# Editing a minibinder against an XRE family transcriptional regulator

The starting design is a 66-residue minibinder that lays its fourth strand alongside a strand of the target, an XRE family transcriptional regulator from Eubacteriales. All structures and binding outcomes here come from computation, not from experiment.

Target: MAKVTGEKRDSLSKVEKGLGVKELKFRLSFGAEDMHYPGEMISGCKLMEKCIDCCTEMCNIRDNGDGGLIVHTEADIVDSVHMLDAVEIICWSIKDGSRSRVYGYEMYKTSEYDQKTDRSEVFDEPVLAVKGTVVFVVDDPQ

Starting binder: SLYGIDPEYILKIQESGRRLNIYLTEDGRLFVFDGDYNFLAEVVLDEDVSDEEVERVVEYYLKKYQ

Here is the predicted structure of the unmutated complex.
């Protein structure tokens, strides 16, 4: 995978400055359609997909509808997430190059579903489940 | 109120065939819901955000969900 670098363009700072977005947050839960086998655990790939979806929307917002092409991501999956658990995803910009965008992301569990009681327990403090970064390449302005 | 939001401004796109409910709070958070009040996103704005920057974020969502 090619490493994406670039730090030469101030013209994109006008577009980014015009948006004024510090963070983007998603909130969601996982249903049966997010599982492919028993155990009710959501795969780490699905967790990363949702995190990167948040980063893609951030990129679309900041790059006038250009969500870019993913070229690199790293993640630590540090807790499990199960069907019907609720999560919050937060992403933020780390670095903007000429054509590169680096975003950080985190996913937190905000509640856990208890199948035995058919109820959810809302955590006093959200529990970190995923942390990572993603790199996008966006088109050159024409 | 949603998440303790004091309504400041509500934008709706009924002519586009899709209705959004967009709320801006005094502490600089922009909440985006669809017409059925399903949560779509929370945008945390910079403290020095301008009105024009806020309008561009709103326009992004209106275009995305038109």
């Amino acid at each position: 995978m090619a490493k994406v670098t670039g730090e030469k363009r101030d013209s994109l700072s006008k577009v980014e400055k015009g948006l004024g977005v510090k963070e983007l947050k998603f909130r969601l839960s996982f249903g049966a359609e997010d599982m492919h086998y028993p155990g009710e655990m959501i795969s780490g790939c699905k967790l990363m997909e949702k995190c990167i979806d948040c980063c893609t929307e951030m990129c679309n917002i900041r790059d006038n509808g250009d969500g870019g092409l993913i070229v690199h991501t790293e993640a630590d999956i540090v807790d499990s997430v199960h069907m019907l658990d609720a999560v919050e995803i937060i992403c933020w910009s780390i670095k903007d190059g000429s054509r590169s965008r680096v975003y950080g992301y985190e996913m937190y569990k905000t509640s856990e579903y208890d199948q035995k009681t058919d109820r959810s327990e809302v955590f006093d403090e959200p529990v970190l489940a995923v942390k990572g970064t993603v790199v996008f390449v966006v088109d050159d302005p024409q | 109120s949603l998440y303790g939001i004091d309504p400041e401004y509500i934008l709706k796109i009924q002519e586009s065939g899709r209705r959004l409910n967009i709320y801006l709070t005094e502490d600089g958070r922009l909440f985006v819901f669809d017409g059925d009040y399903n949560f779509l996103a929370e945008v945390v704005l910079d403290e020095d955000v301008s009105d024009e920057e806020v309008e561009r974020v709103v326009e992004y969502y209106l275009k995305k969900y038109q």

The binder's Glu42, Val44 and Asp46 form backbone hydrogen bonds along the target's Gly20 to Lys25 stretch. The binder's helix rests against the target's Leu19 loop and the helix bearing its Glu57, Asn60 and Ile61. Each round edits the parent, meaning the best design so far.

## Round 1: L45I

Problem: The binder's Leu45, in the fourth strand, only grazes the target's Gly20, Val21 and Lys22. Is L45I predicted to lose affinity?

Solution: Yes, by a wide margin, and no reliable pose emerges. Leucine's exact shape may support the binder's own packing.

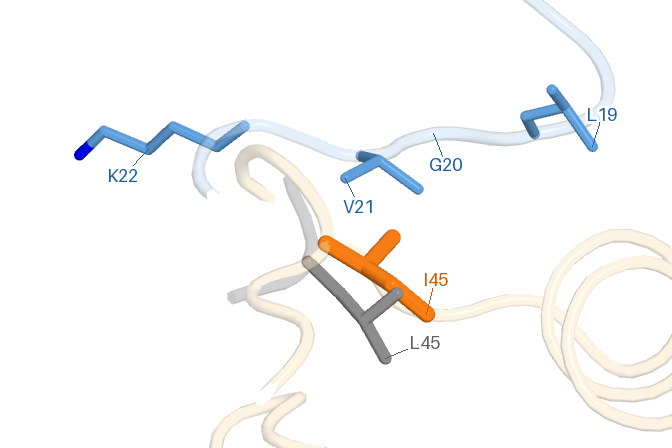
L45I near target Leu19 to Lys22, overlaid on the parent's pose, with the old side chain gray, the new one orange and target residues blue. Here and below, any dashes link polar atoms that lie close in one sampled model; only those that persist from model to model count as bonds in the text.

## Round 2: L45V

Problem: Is L45V, at the same lightly touching position, neutral for predicted binding?

Solution: No, it is detrimental. Valine brushes the same target residues, but the pose shifts. Like isoleucine, it branches close to the backbone and may fill leucine's space poorly.

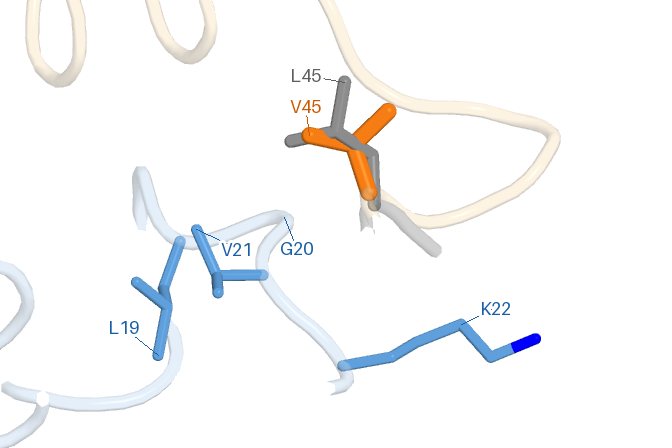
L45V beside target Leu19 to Lys22.

## Round 3: A41N and R56Q

Problem: The binder's strand residue Ala41 meets target Phe26, and its helical Arg56 meets target Leu19. With A41N and R56Q, is binding predicted to be tighter than the parent's?

Solution: No, far weaker, with no dependable pose. Crowding beside Phe26 or the lost positive charge could be responsible.

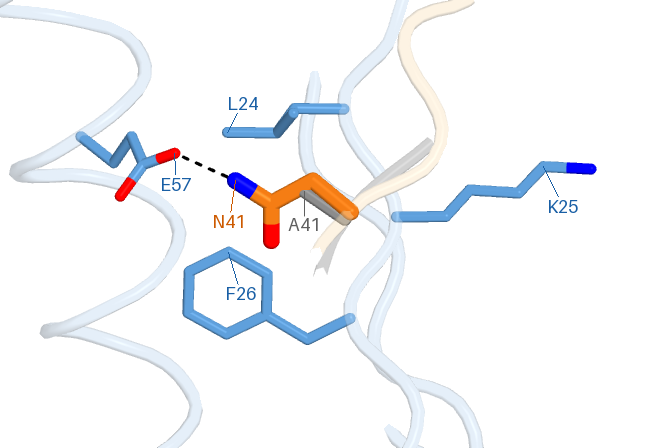
A41N with target Leu24, Lys25, Phe26 and Glu57.

## Round 4: A41I and E53T

Problem: Ala41 lies against target Phe26, while the binder's helical Glu53 touches target Lys17 to Leu19 and hydrogen-bonds to the Gly18 backbone. Do A41I and E53T cost predicted affinity?

Solution: Yes, they do. Ile41 adds target Leu24, Thr53 retains only Leu19, and the pose moves. The binder's Leu40 gains a backbone bond to target Arg27, but its Glu42 loses the salt bridge to target Lys25. Extra bulk may displace the strand, though neither edit is isolated.

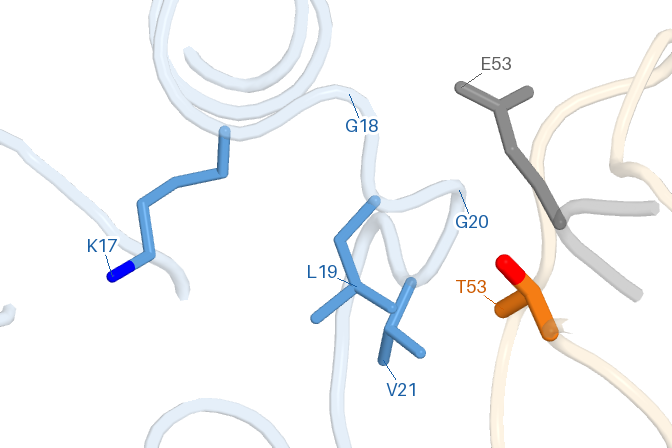
E53T beside target Lys17 to Val21.

## Round 5: F39Y and D46T

Problem: In the binder's loops, Phe39 rests on target Phe26 and Arg27, and Asp46 bonds to target Gly20 through the backbone. Are F39Y and D46T neutral in the prediction?

Solution: Yes, roughly, and the parent stays. Tyr39 adds a hydrogen bond to the target's Lys25 backbone, while Thr46 keeps the Gly20 bond and reaches target Lys22. These added contacts bring no evident gain.

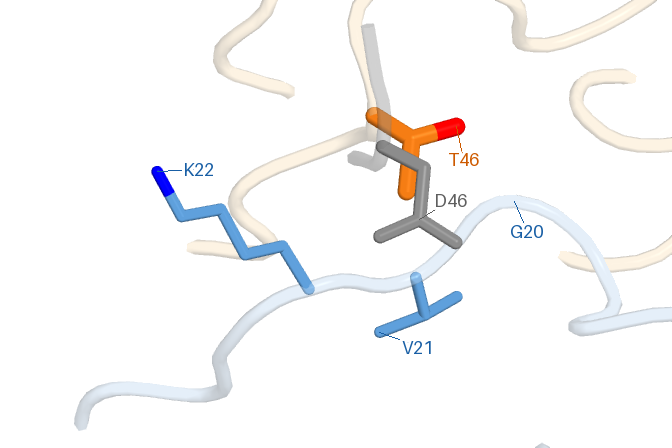
D46T beside target Gly20, Val21 and Lys22.

## Round 6: F31W and V43H

Problem: The binder's Phe31, in the third strand, skims target Arg27, and its Val43 sits against target Val21. Do F31W and V43H tighten predicted binding?

Solution: No, it is much weaker, and the placement is uncertain. Histidine may spoil a hydrophobic contact, or tryptophan may crowd the fold.

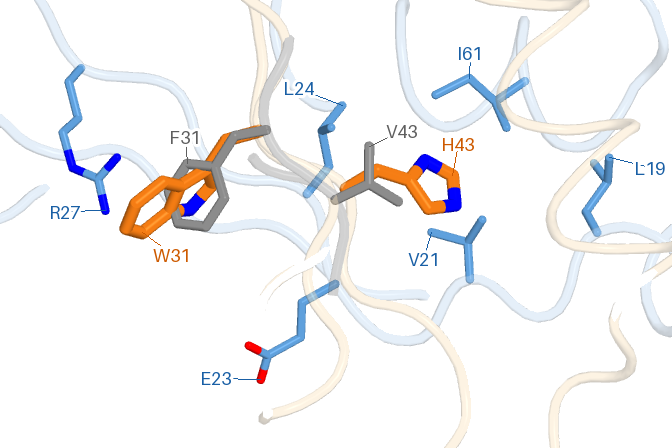
F31W and V43H on the parent's pose, with target residues including Val21, Leu24 and Arg27.

## Round 7: V44I and E53H

Problem: The binder's Val44 pairs with target Lys22 and Glu23, and its Glu53 touches the Lys17 to Leu19 loop. Is affinity predicted to fall with V44I and E53H?

Solution: Yes, steeply. Ile44 keeps its backbone bonds and reaches target Lys25, which loses its salt bridge to binder Glu42. His53 touches only Leu19. Isoleucine may disturb the charge pair, but histidine could contribute too.

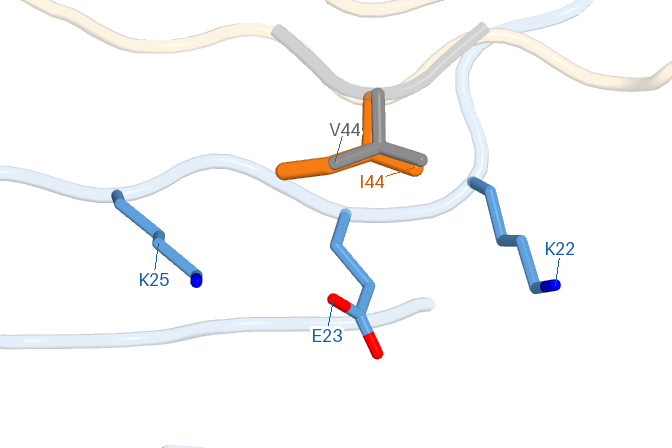
V44I with target Lys22, Glu23 and Lys25, the parent overlaid on the new pose.

## Round 8: A41L

Problem: The binder's Ala41 sets a single methyl group against target Phe26. Is A41L neutral for computed binding?

Solution: No, it is very detrimental. Leu41 still touches Phe26, but the binder's Phe39 no longer does. Space here appears limited, consistent with the asparagine and isoleucine variants.

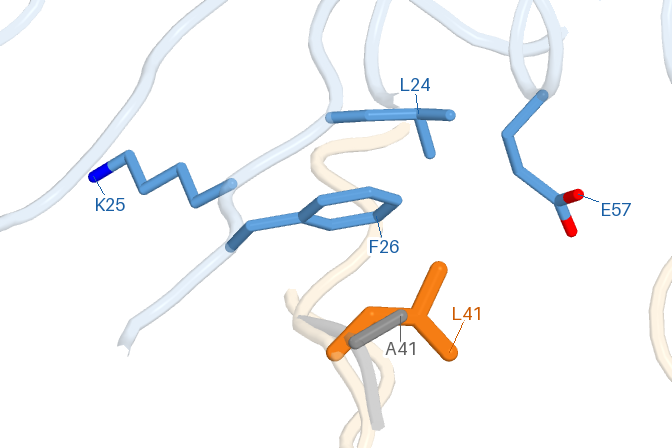
A41L with target Leu24, Lys25, Phe26 and Glu57.

## Round 9: E42W

Problem: The binder's Glu42 forms salt bridges with target Lys25 and Arg27, bonds to the Lys25 backbone, and lies near target Glu88. Is E42W predicted to bind more tightly?

Solution: No, far less tightly, and no convincing pose is found. A bulky, uncharged ring probably suits this basic patch poorly.

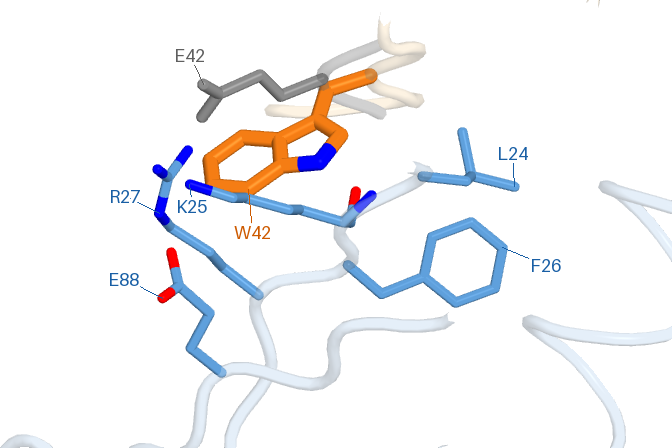
E42W on the parent's pose, with target Leu24 to Arg27 and Glu88.

## Round 10: Q14Y and E53Q

Problem: The binder's Gln14, in the first strand, has no lasting target contact, while its Glu53 touches target Lys17 to Leu19. Do Q14Y and E53Q lower predicted affinity?

Solution: No, they raise it, and both enter the new parent. Tyr14 makes no stable contact, Gln53 keeps only Leu19, and the binder's Val57 now meets target Ile61. The helix may seat better, but neither edit can be credited alone.

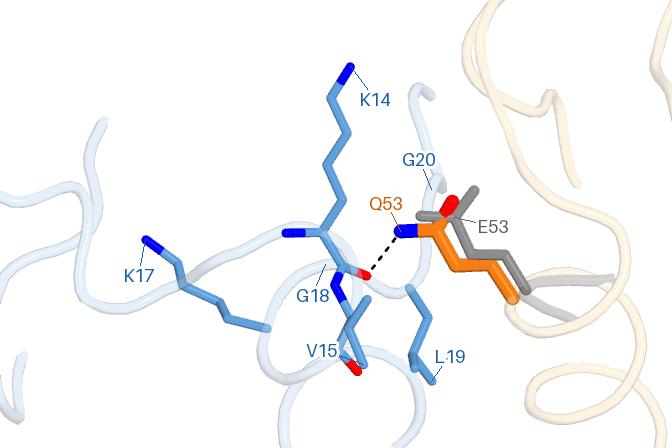
E53Q with target Lys14, Val15 and Lys17 to Gly20.

## Round 11: L40F and D46N

Problem: The binder's Leu40, in the fourth strand, brushes target Phe26, and its Asp46 bonds to target Gly20. Are L40F and D46N neutral for predicted binding?

Solution: No, they are strongly detrimental. Phe40 lightly touches target Lys25 to Arg27, and Asn46 keeps the backbone bond. These contacts do not explain the drop.

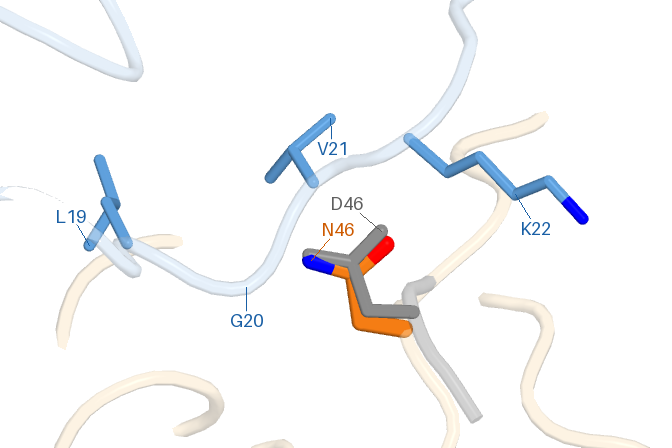
D46N beside target Leu19 to Lys22.

## Round 12: D46N

Problem: The binder's Asp46 holds target Gly20 through its backbone. Does D46N alone give tighter predicted binding?

Solution: No, about the same, so the parent stays. The backbone bond persists, which likely explains the tolerance. Binder Tyr60 gains a hydrogen bond to target Glu57, while binder Val57 leaves target Ile61. The previous round's loss therefore points to L40F, at least alongside Asn46.

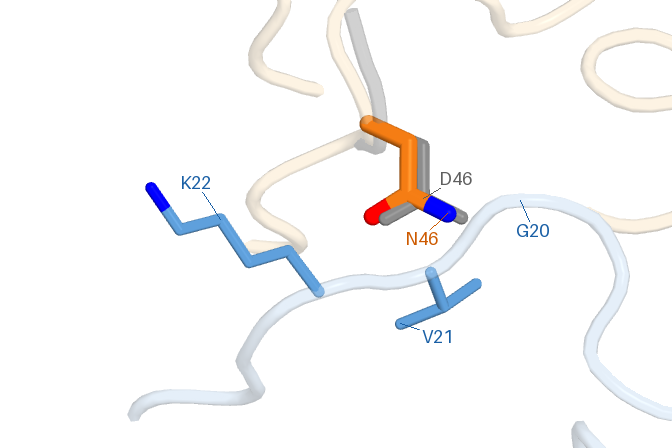
D46N beside target Gly20, Val21 and Lys22.

## Round 13: V57L and Y60F

Problem: On the binder's helix, Val57 touches target Ile61, and Tyr60 touches target Glu57, Asn60 and Ile61. Do V57L and Y60F lose predicted affinity?

Solution: Yes, it declines. Leu57 adds target Val21, while Phe60 loses target Glu57. The missing hydroxyl or the larger leucine could be the cause.

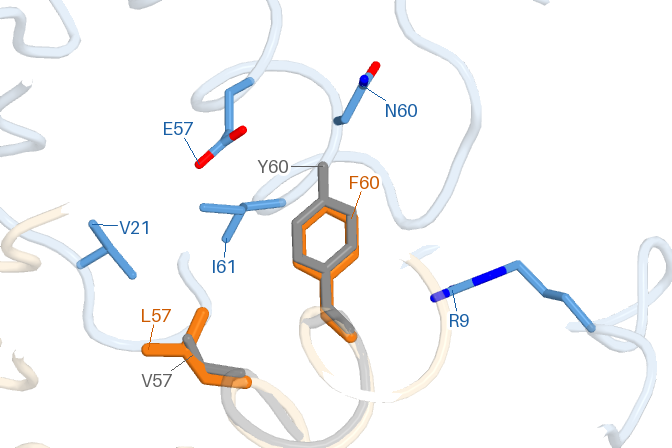
V57L and Y60F with target residues including Val21, Glu57, Asn60 and Ile61, the parent overlaid on the new pose.

## Round 14: E42L

Problem: The binder's Glu42 pairs its charge with target Lys25 and Arg27. Is E42L neutral in the model?

Solution: No, it is detrimental. Leu42 retains the backbone bond and packing with Lys25 but forms neither salt bridge. As with tryptophan, the missing negative charge likely matters.

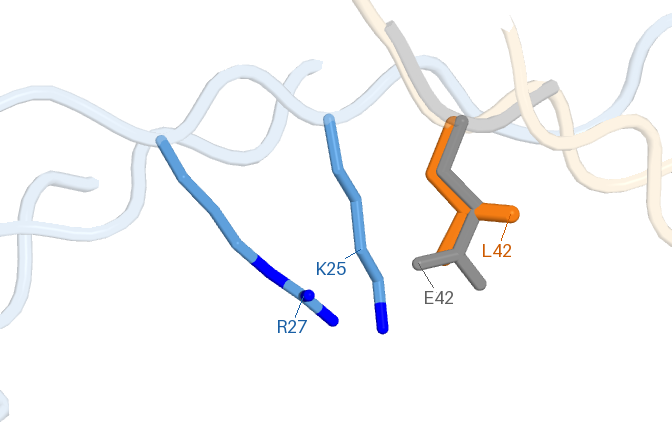
E42L with target Lys25 and Arg27.

## Round 15: E26R

Problem: The binder's loop residue Glu26 has no consistent contact with the target. Is E26R predicted to bind more tightly than the parent?

Solution: Yes, and it is carried forward. Arg26 has no consistent contact either, so direct interactions cannot explain the gain. Overall charge or the binder's own stability may be involved.

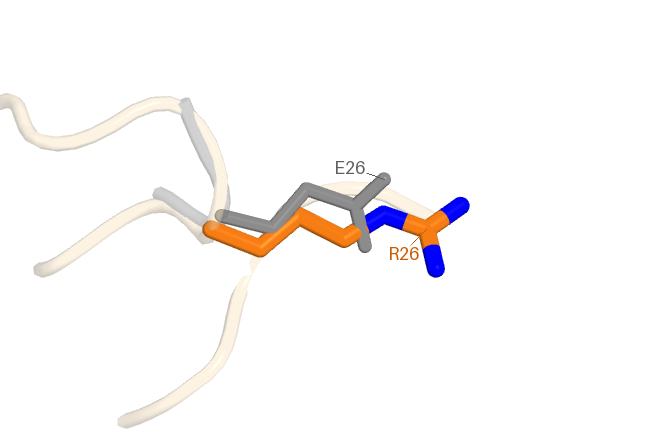
E26R, with no target residue near enough to draw.

## Round 16: L45Y

Problem: The binder's Leu45 just grazes target Gly20 to Lys22. Does L45Y reduce predicted affinity?

Solution: Yes, affinity is lost. Tyr45 presses on Gly20 and Val21, and binder Phe39 regains target Phe26. However, the binder's Val44 stops packing against target Lys22, and its Val49 leaves Gly20. The ring seems to displace its neighbours, again suggesting that leucine's shape matters.

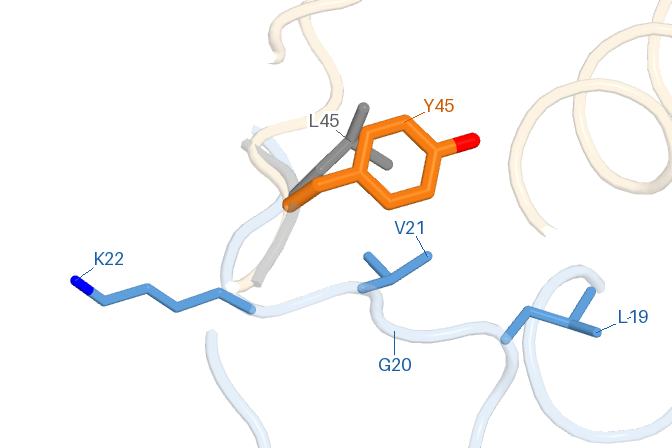
L45Y beside target Leu19 to Lys22.

## Round 17: L45Y and R56E

Problem: Like Leu45, the binder's Arg56 now touches the target only lightly, at Glu16 and Leu19. Is L45Y with R56E neutral for predicted binding?

Solution: No, it is severely detrimental, more so than L45Y alone. Tyr45 causes the same rearrangements, and Glu56 rests on Leu19. The extra loss implicates R56E, perhaps because a positive charge better suits the nearby target Glu16.

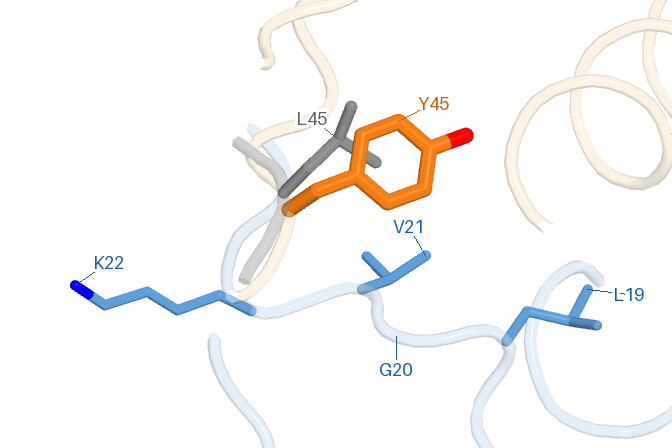
L45Y with target Leu19, Gly20, Val21 and Lys22.

## Round 18: E42R and L45M

Problem: The binder's Glu42 bridges target Lys25 and Arg27, and its Leu45 skims target Gly20 to Lys22. Are E42R and L45M expected to tighten binding?

Solution: No, it is expected to be far weaker, and no trustworthy pose results. The basic patch probably repels arginine, though methionine may share the blame.

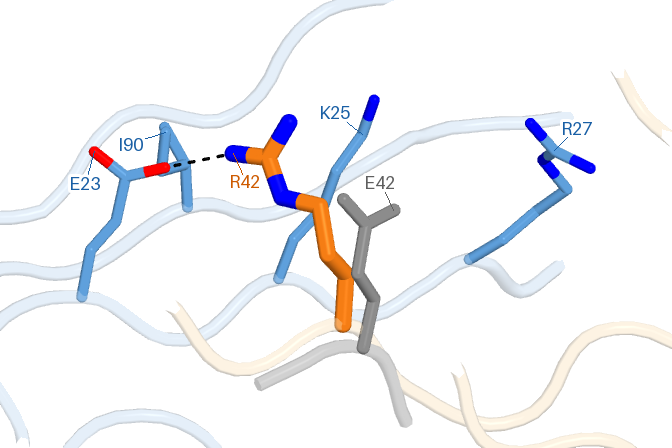
E42R with target Glu23, Lys25, Arg27 and Ile90.

## Round 19: L45K and Q53E

Problem: The binder's Leu45 brushes target Gly20 to Lys22, and its Gln53 lies on target Leu19. Do L45K and Q53E lose predicted affinity?

Solution: Yes, heavily, leaving the pose unresolved. Glu53 was compatible with the starting pose, so a charge at the normally hydrophobic position 45 is the likelier cause, though it is not tested alone.

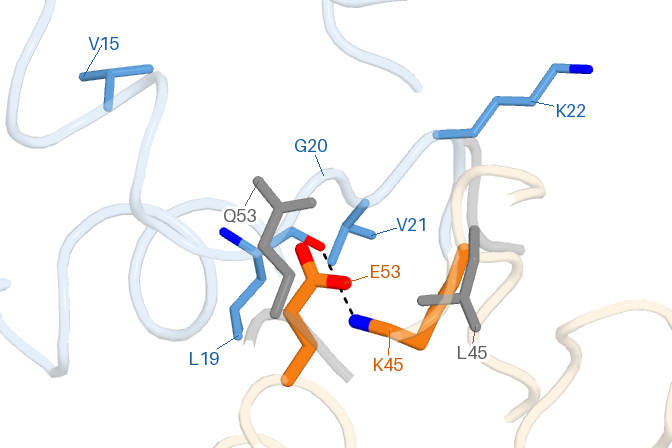
L45K and Q53E with target Val15 and Leu19 to Lys22.

## The final design and what the target wants

The best design carries Q14Y, E26R and E53Q. It is predicted to bind far better than the start, with a confidently modelled interface.

Final binder: SLYGIDPEYILKIYESGRRLNIYLTRDGRLFVFDGDYNFLAEVVLDEDVSDEQVERVVEYYLKKYQ

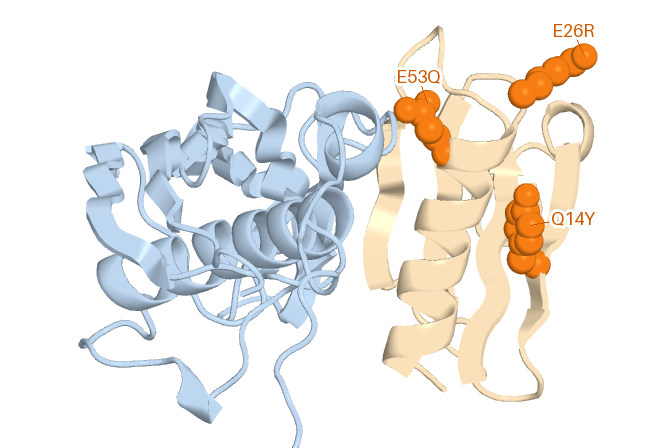
The final complex, target pale blue and binder pale orange, with side chains that differ from the start as orange spheres.

The predictions favor keeping the strand pairing, in which binder positions 42, 44 and 46 bond to the target's backbone. Position 42 wants a negative charge facing target Lys25 and Arg27, and position 41 a small side chain against target Phe26. Position 45 does best with leucine, despite its faint contact. Valines at 43 and 44 and leucine at 40 are worth keeping, though they are only changed in pairs. Position 46 accepts aspartate, asparagine or, alongside F39Y, threonine.

On the helix, the favored design sets Gln53 on target Leu19, Val57 and Tyr60 on target Ile61, and Tyr61 and Lys64 against target Glu57; the last two are never varied. Away from the interface, it has Arg26 and, introduced together with Gln53, Tyr14.

The predictions disfavor extra bulk along the pairing strand, removing the acid at 42, and adding one at 56. More contact with the target is not enough, especially when it dislodges a neighbour's existing interaction.